Researcher: How can a binder cover a helical surface where greasy side chains lie among acidic and basic ones, without stranding a charge? The target is a RelE/ParE family toxin from a type II toxin-antitoxin system of Sphingomonadaceae, and the binder is an 87-residue minibinder.

Target: MIALRFRKEAEADLRDVVSYYRDVAPEVLPRILDDIHHALRRLQDYPQLGAAVEGRSFRRIVTLRYHFKIAYLIEEPFLTVLGIFRYQDRES

Starting binder: MSALRKLADLLLEALEKAPPDQKAQVILAGMALFDVGDKAAGKSPEEVEKIEKEYDENLEEFARNFGLESEEFIKVAREFFREAAKQ

Predicted complex (target, then binder):
């Protein structure tokens, strides 16, 4: 199972997700985090599951329930999460 | 509701304070903890007690990973499990 790393932007995204749902819909927060966590575990088993972006090593998947986009790089022995977002495409 | 907010606050605090090489561990442990709450949903008091017992060592480890007082953190986590079970 490949090890995860989180770039500062992805850490901030998770912080924003947790604080947003804590404030506006805390009862949904466990489902939100479960959805993201499940996607991350799939990536640890299958790092190449996400679609390659324009022939770059940068890849992206979409979570099953709430459709969060997870942008990541494969940098053996690590999978580096670049961003976690729901409503907007992030160009880098 | 109140325990869930408290747990979210503790996770955010732990993530902010964690050194860079521990942030992934804090994130994953926090997600796993919320996942246990989902397992408790709709369970009987006896089933919830079993879940709490099953995760006692994990809760102590989570407190260390979060840089938190073990007693306070475990109390909040158990309140969260029990609140989740009532829903």
């Amino acid at each position: 199972m490949i090890a995860l790393r989180f770039r500062k932007e992805a850490e901030a995204d998770l912080r924003d997700v947790v604080s947003y749902y804590r404030d506006v819909a805390p009862e949904v927060l466990p489902r939100i985090l479960d959805d993201i966590h499940h996607a991350l575990r799939r990536l640890q088993d299958y790092p190449q599951l996400g679609a390659a972006v324009e022939g770059r090593s940068f890849r992206r998947i979409v979570t099953l329930r709430y459709h969060f986009k997870i942008a990541y790089l494969i940098e053996e022995p690590f999978l580096t999460v670049l961003g976690i977002f729901r409503y907007q495409d992030r160009e880098s | 509701m109140s325990a869930l907010r408290k747990l979210a606050d503790l996770l955010l605090e732990a993530l902010e304070k964690a050194p860079p090489d521990q942030k992934a561990q804090v994130i994953l442990a926090g997600m796993a903890l919320f996942d246990v709450g989902d397992k408790a949903a709709g369970k009987s008091p006896e089933e919830v007690e079993k879940i709490e017992k099953e995760y006692d060592e994990n809760l102590e480890e989570f407190a260390r990973n979060f840089g938190l007082e073990s007693e306070e953190f475990i109390k909040v986590a158990r309140e969260f499990f029990r609140e989740a079970a009532k829903q």

Modeller: Every structure and effect here comes from computed predictions of the interface, not from measurement. Each trial alters the best binder so far, the reference, and is compared with it.

Researcher: Take F34L, in binder helix 2. The phenylalanine rests on target L29, P30 and L33.

Modeller: The predicted effect is negative. Leucine reaches only L33, so it probably covers too little of this nonpolar patch.

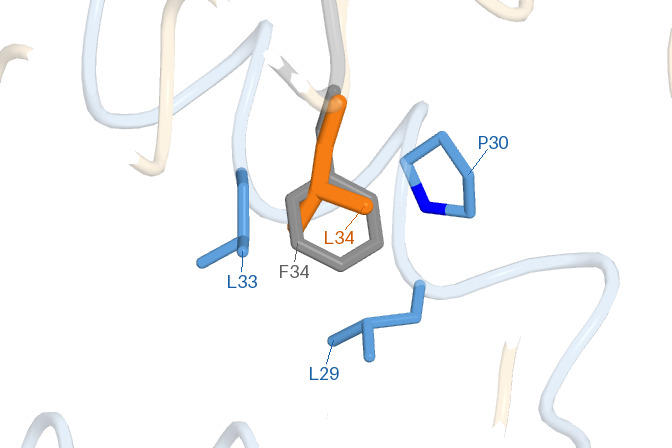
F34L beside target L29, P30 and L33, with the old side chain gray, the new one orange and target residues blue. These views use one predicted model apiece and draw its polar contacts as dashes; only those that persist from model to model count as bonds in the text.

Researcher: What about L4V in helix 1, where leucine meets target P26 and P30?

Modeller: Its predicted effect is positive, making this the reference. Valine keeps both prolines and adds target L29, perhaps because its compact shape settles closer.

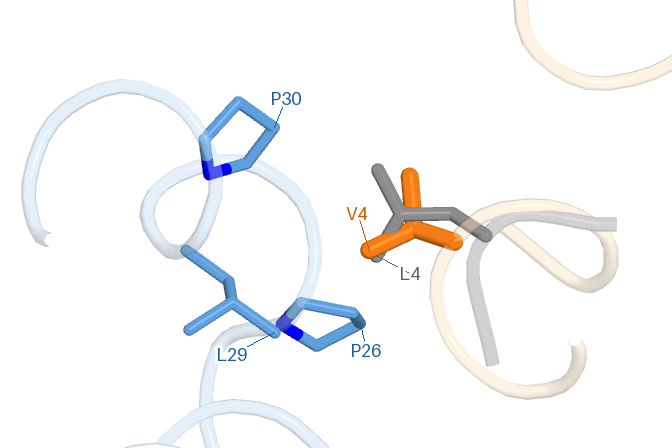
L4V beside target P26, L29 and P30.

Researcher: L28F/M31N changes helix 2. Binder L28 touches target L4, and M31 lies against target L14, I36, H37 and L40.

Modeller: The pair has a positive predicted effect and is carried forward. The pose shifts: F28 lies on target H37, L40, R41 and Q44, while N31 hydrogen-bonds to target H37 and the D34 backbone. Binder L15 gains target L14, and binder P20 forms a backbone hydrogen bond with target F6. Aromatic packing and polar pairing may both help, but neither replacement is isolated.

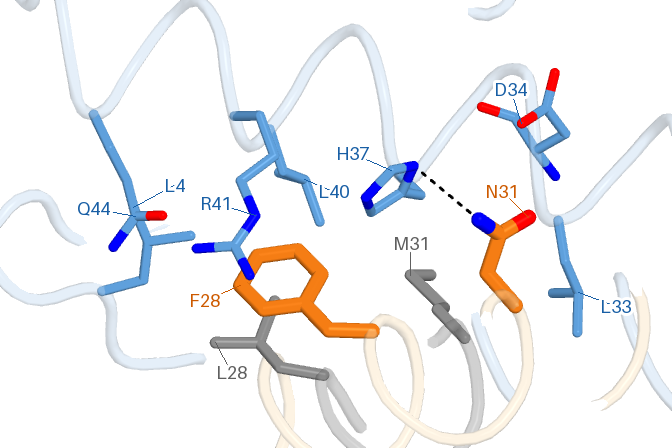
L28F/M31N among target L4, D34, H37, L40, R41 and Q44.

Researcher: And A41K, at a binder loop position with no lasting target contact?

Modeller: The predicted effect is neutral, so the reference stays. Lysine finds no partner either, presumably being too far away.

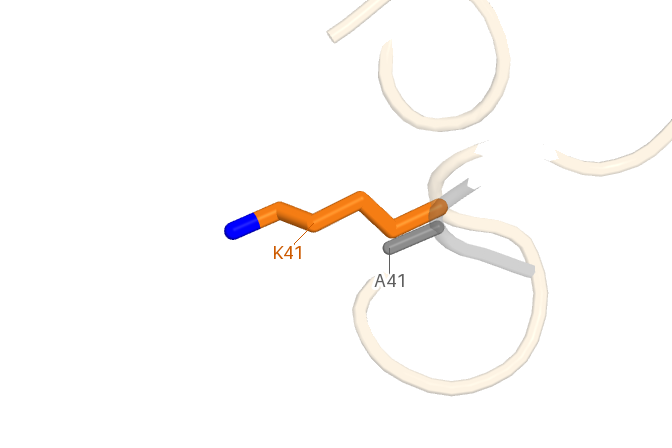
A41K, with no target residue near enough to draw.

Researcher: N31R replaces the asparagine bonded to target H37 and the D34 backbone. What follows?

Modeller: A strongly negative predicted effect. Arginine forms a salt bridge with D34, but asparagine's hydrogen bonds disappear. Here a short, well-placed amide seems worth more than an opposite charge.

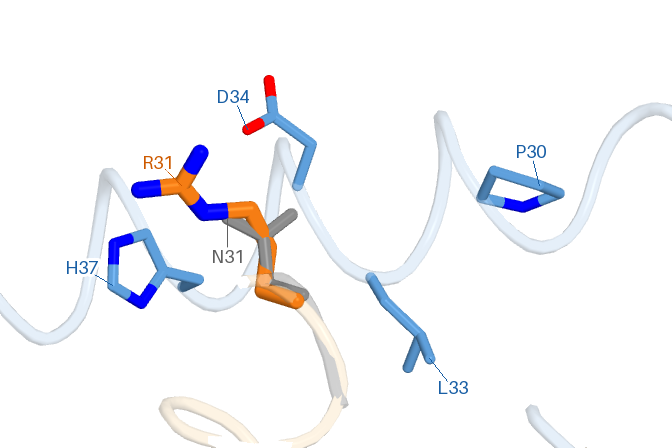
N31R beside target P30, L33, D34 and H37.

Researcher: Consider R5Y/I27L. In helix 1, R5 lies along target R22 and P26 and hydrogen-bonds to the R22 backbone. In helix 2, I27 touches target L14 and H37.

Modeller: Together their predicted effect is strongly negative. Y5 still touches R22 but loses the hydrogen bond and P26, while L27 trades H37 for target L33. The lost bond is a plausible cause, though either replacement could contribute.

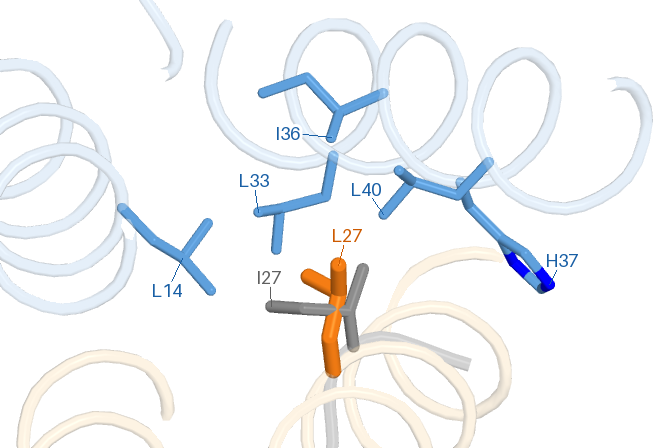
I27L among target L14, L33, I36, H37 and L40.

Researcher: What does R5F do alone, at that same contact with target R22 and P26?

Modeller: The predicted effect is strongly negative, and the binder has no reliable placement. Phenylalanine's ring cannot replace arginine's hydrogen bond, which probably anchors helix 1.

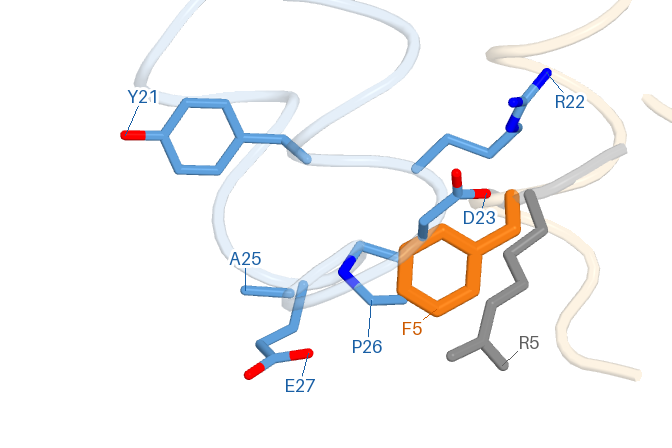
R5F laid onto the reference pose, near target R22, D23 and P26.

Researcher: And F34W, where phenylalanine now covers target P30 and L33?

Modeller: Negative, in the prediction. Tryptophan keeps both, but binder V4 loses target L29 and binder F28 loses target Q44. The larger ring may nudge its neighbours out of place.

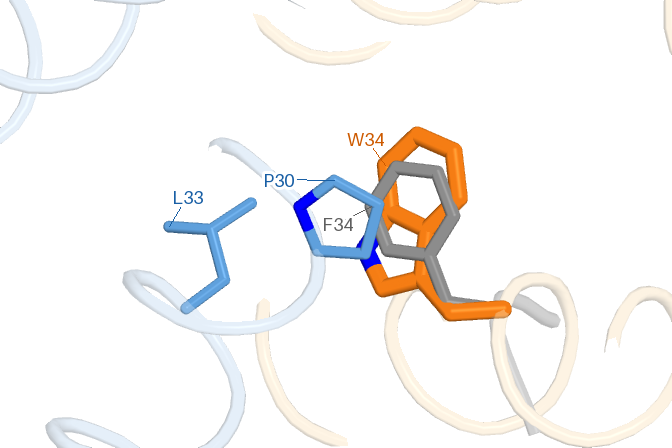
F34W beside target P30 and L33.

Researcher: R5F/K23D replaces the arginine on target R22 and P26, plus a helix 2 lysine that leans on target F6 and salt-bridges to target E11.

Modeller: The predicted effect is strongly negative, with no dependable pose. Aspartate could repel E11, but R5F alone is already very damaging, so K23D's share is unknown.

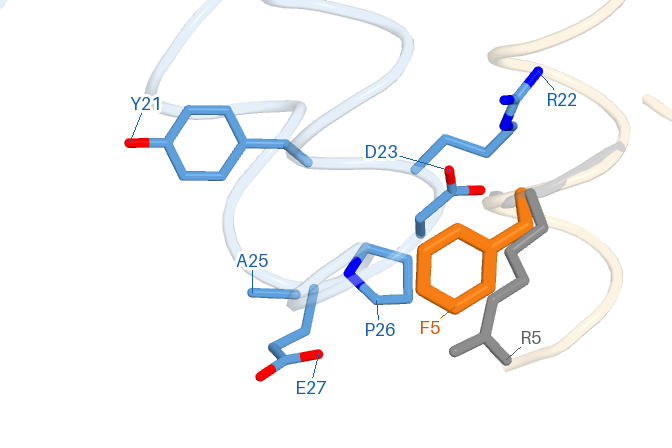
R5F overlaid on the reference pose, near target R22, D23 and P26.

Researcher: What of R5Y/F34Q, changing the contacts with target R22 and P26, and with target P30 and L33?

Modeller: A large negative effect is predicted, and the placement is uncertain. Losing arginine's bond and putting an amide on a greasy patch could both be costly.

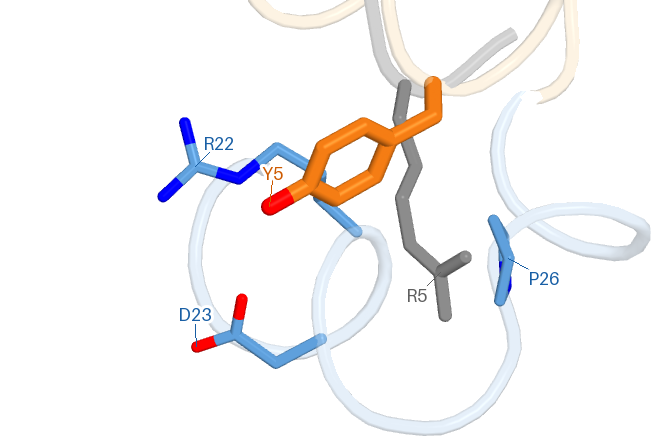
R5Y beside target R22, D23 and P26.

Researcher: L15A shortens the helix 1 leucine that touches target L14.

Modeller: That alone has a strongly negative predicted effect, leaving no trustworthy pose. Leucine's bulk probably fills space against the target, and may also brace the binder's helices.

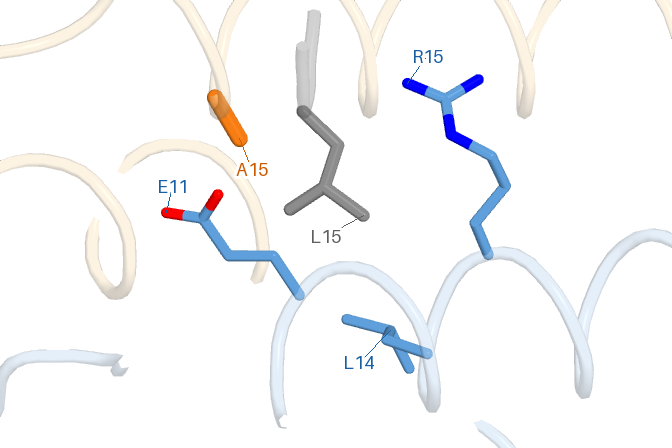
L15A beside target E11, L14 and R15.

Researcher: And L11D/K23A? Binder L11, in helix 1, only grazes target L33, while K23 meets target F6 and E11.

Modeller: The predicted effect is strongly negative, with no settled placement. Aspartate may bury a charge and alanine cannot form the salt bridge, but their contributions cannot be separated.

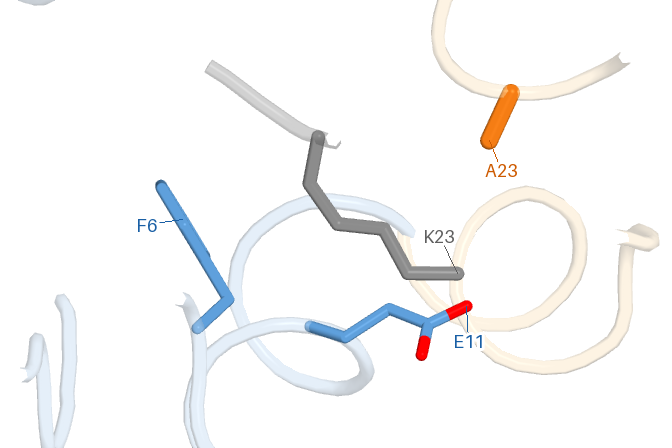
K23A laid onto the reference pose, near target F6 and E11.

Researcher: R5M/F28D replaces the arginine on target R22 and P26, and the ring on target H37, L40, R41 and Q44.

Modeller: The prediction is strongly negative, again without a reliable pose. Methionine lacks arginine's hydrogen-bond donors, and aspartate probably cannot replace the ring's packing, even near target R41.

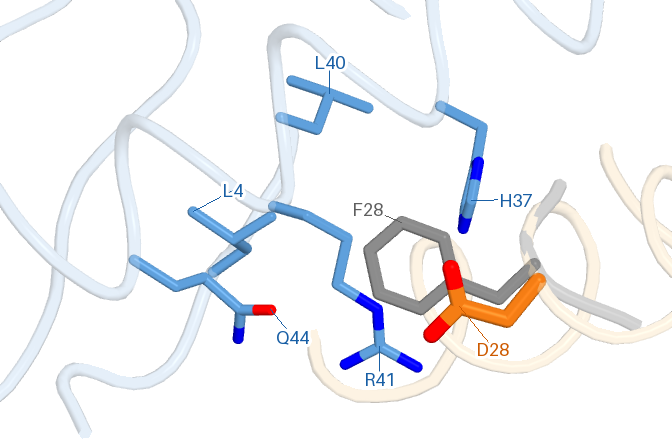
F28D laid onto the reference pose, near target H37, L40, R41 and Q44.

Researcher: What about V4L/D35K? Binder V4 touches target P26 and L29, and binder D35, in helix 2, sits near target D34.

Modeller: The predicted effect is positive, and this becomes the reference. Leucine returns to target P26 and P30, K35 salt-bridges to D34, and binder N31 gains a hydrogen bond to D34's side chain. Turning repulsion into attraction is a likely reason, though D35K is not isolated.

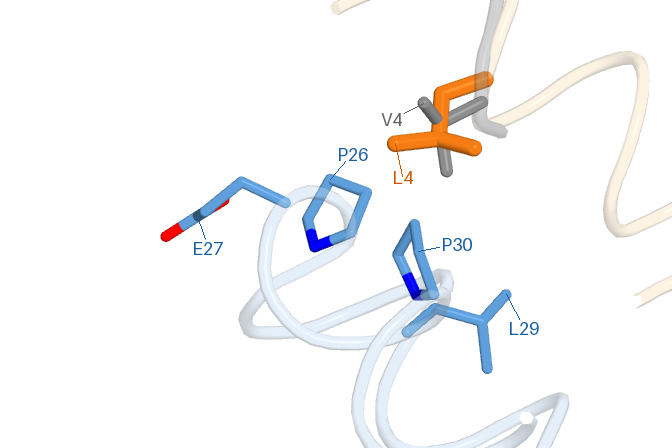
V4L beside target P26, E27, L29 and P30.

Researcher: L12D/K35Y replaces that lysine on target D34, and a helix 1 leucine on target R15, V18 and S19.

Modeller: Their predicted effect is strongly negative. The binder sits differently, with D12 bonding to target Y20 and R86, and Y35 just brushing target H67. Losing both nonpolar packing and a charge pair plausibly dislodges it.

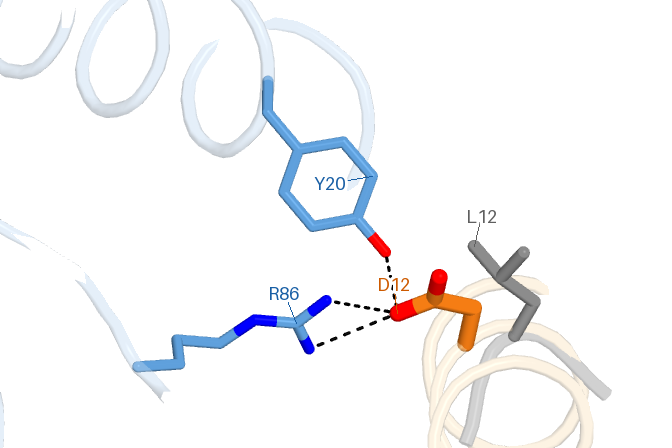
L12D near target Y20 and R86, with the old binder laid onto the new pose.

Researcher: Consider F28L/F34K. F28 covers target H37, L40 and R41, and F34 covers target L29, P30 and L33.

Modeller: The pair gives a large negative predicted effect. L28 retains only H37, while K34 touches target P30 and D34. Both positions give up target leucines, which probably explains the loss.

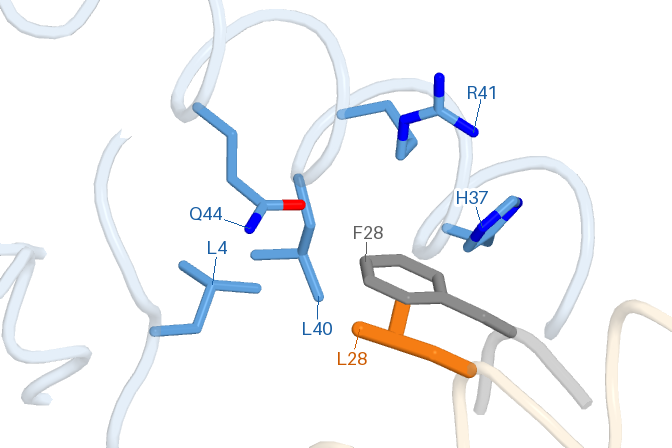
F28L beside target H37, L40, R41 and Q44.

Researcher: And L15V/D21E? L15 meets target L14, while loop residue D21 skims target L4, R5 and F78.

Modeller: The predicted effect is negative. V15 has no lasting contact, and E21 merely grazes target E11. Binder P20 loses its bond to target F6, and binder K23 its salt bridge. Valine may be too short, as alanine seems to be, though D21E could contribute.

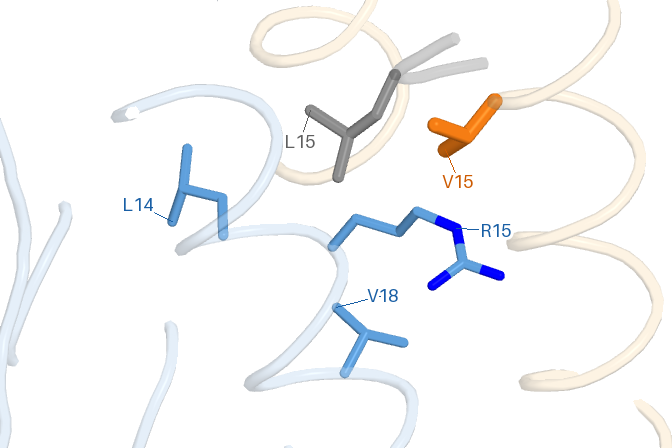
L15V beside target L14, R15 and V18.

Researcher: E16I changes a helix 1 glutamate in faint contact with target E11 and R15.

Modeller: A neutral effect is predicted, so it is not kept. Isoleucine rests against R15, but this peripheral contact apparently adds little.

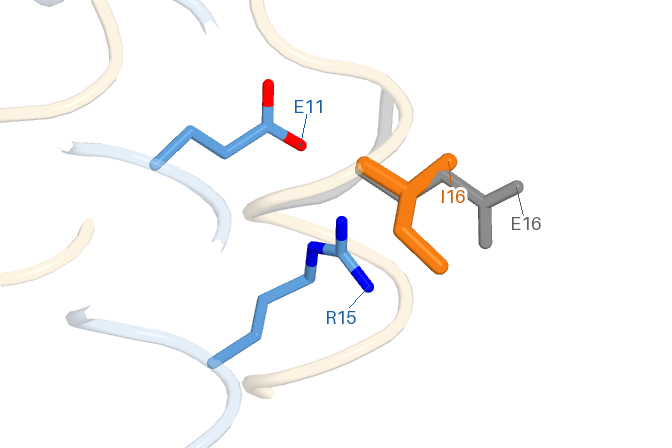
E16I beside target E11 and R15.

Researcher: What about I27E, where isoleucine lies against target L14, L33 and H37?

Modeller: Its predicted effect is strongly negative, and no convincing pose emerges. Burying a carboxylate between leucines is probably too costly.

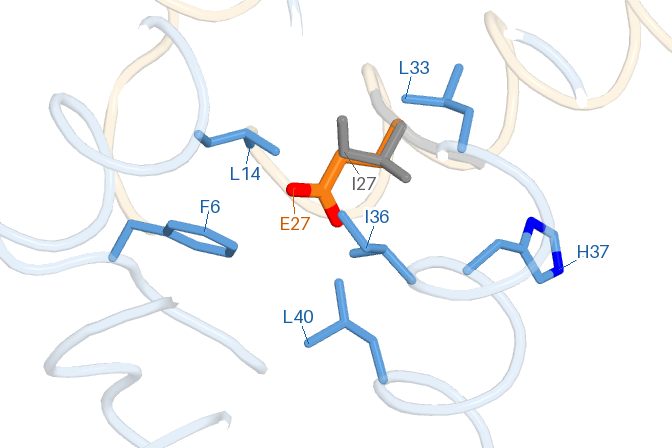
I27E laid onto the reference pose, among target L14, L33, I36 and H37.

Researcher: Which design is best overall?

Modeller: The one carrying L28F/M31N/D35K, with position 4 back to leucine. Its interface is confidently predicted, and the predicted effect relative to the start is strongly positive.

Final binder: MSALRKLADLLLEALEKAPPDQKAQVIFAGNALFKVGDKAAGKSPEEVEKIEKEYDENLEEFARNFGLESEEFIKVAREFFREAAKQ

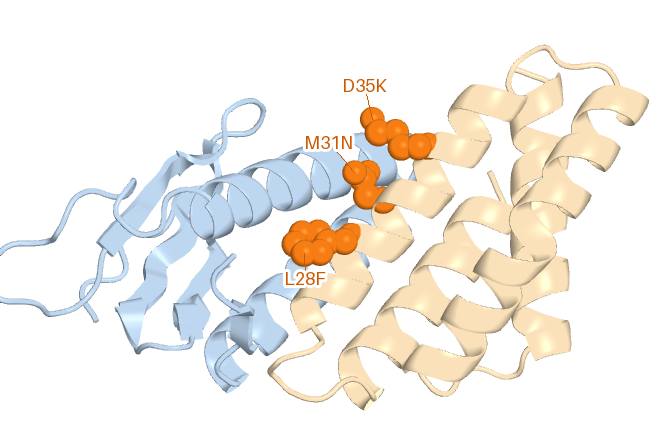
The final complex, target pale blue and binder pale orange, with side chains that differ from the start as orange spheres.

Researcher: So what does this target want from a binder?

Modeller: The predictions favor a nonpolar centre, with binder L15 and I27 on target L14, and probably L12 on target V18. They favor phenylalanine at 34 over leucine or tryptophan, and arginine at 5 and asparagine at 31, likely for their hydrogen bonds. Paired replacements also suggest phenylalanine at 28, and lysines at 23 and 35 facing target E11 and D34. The predictions disfavor shrinking L15, putting arginine at 31, swapping binder R5 for a ring, and placing charges on the nonpolar patches.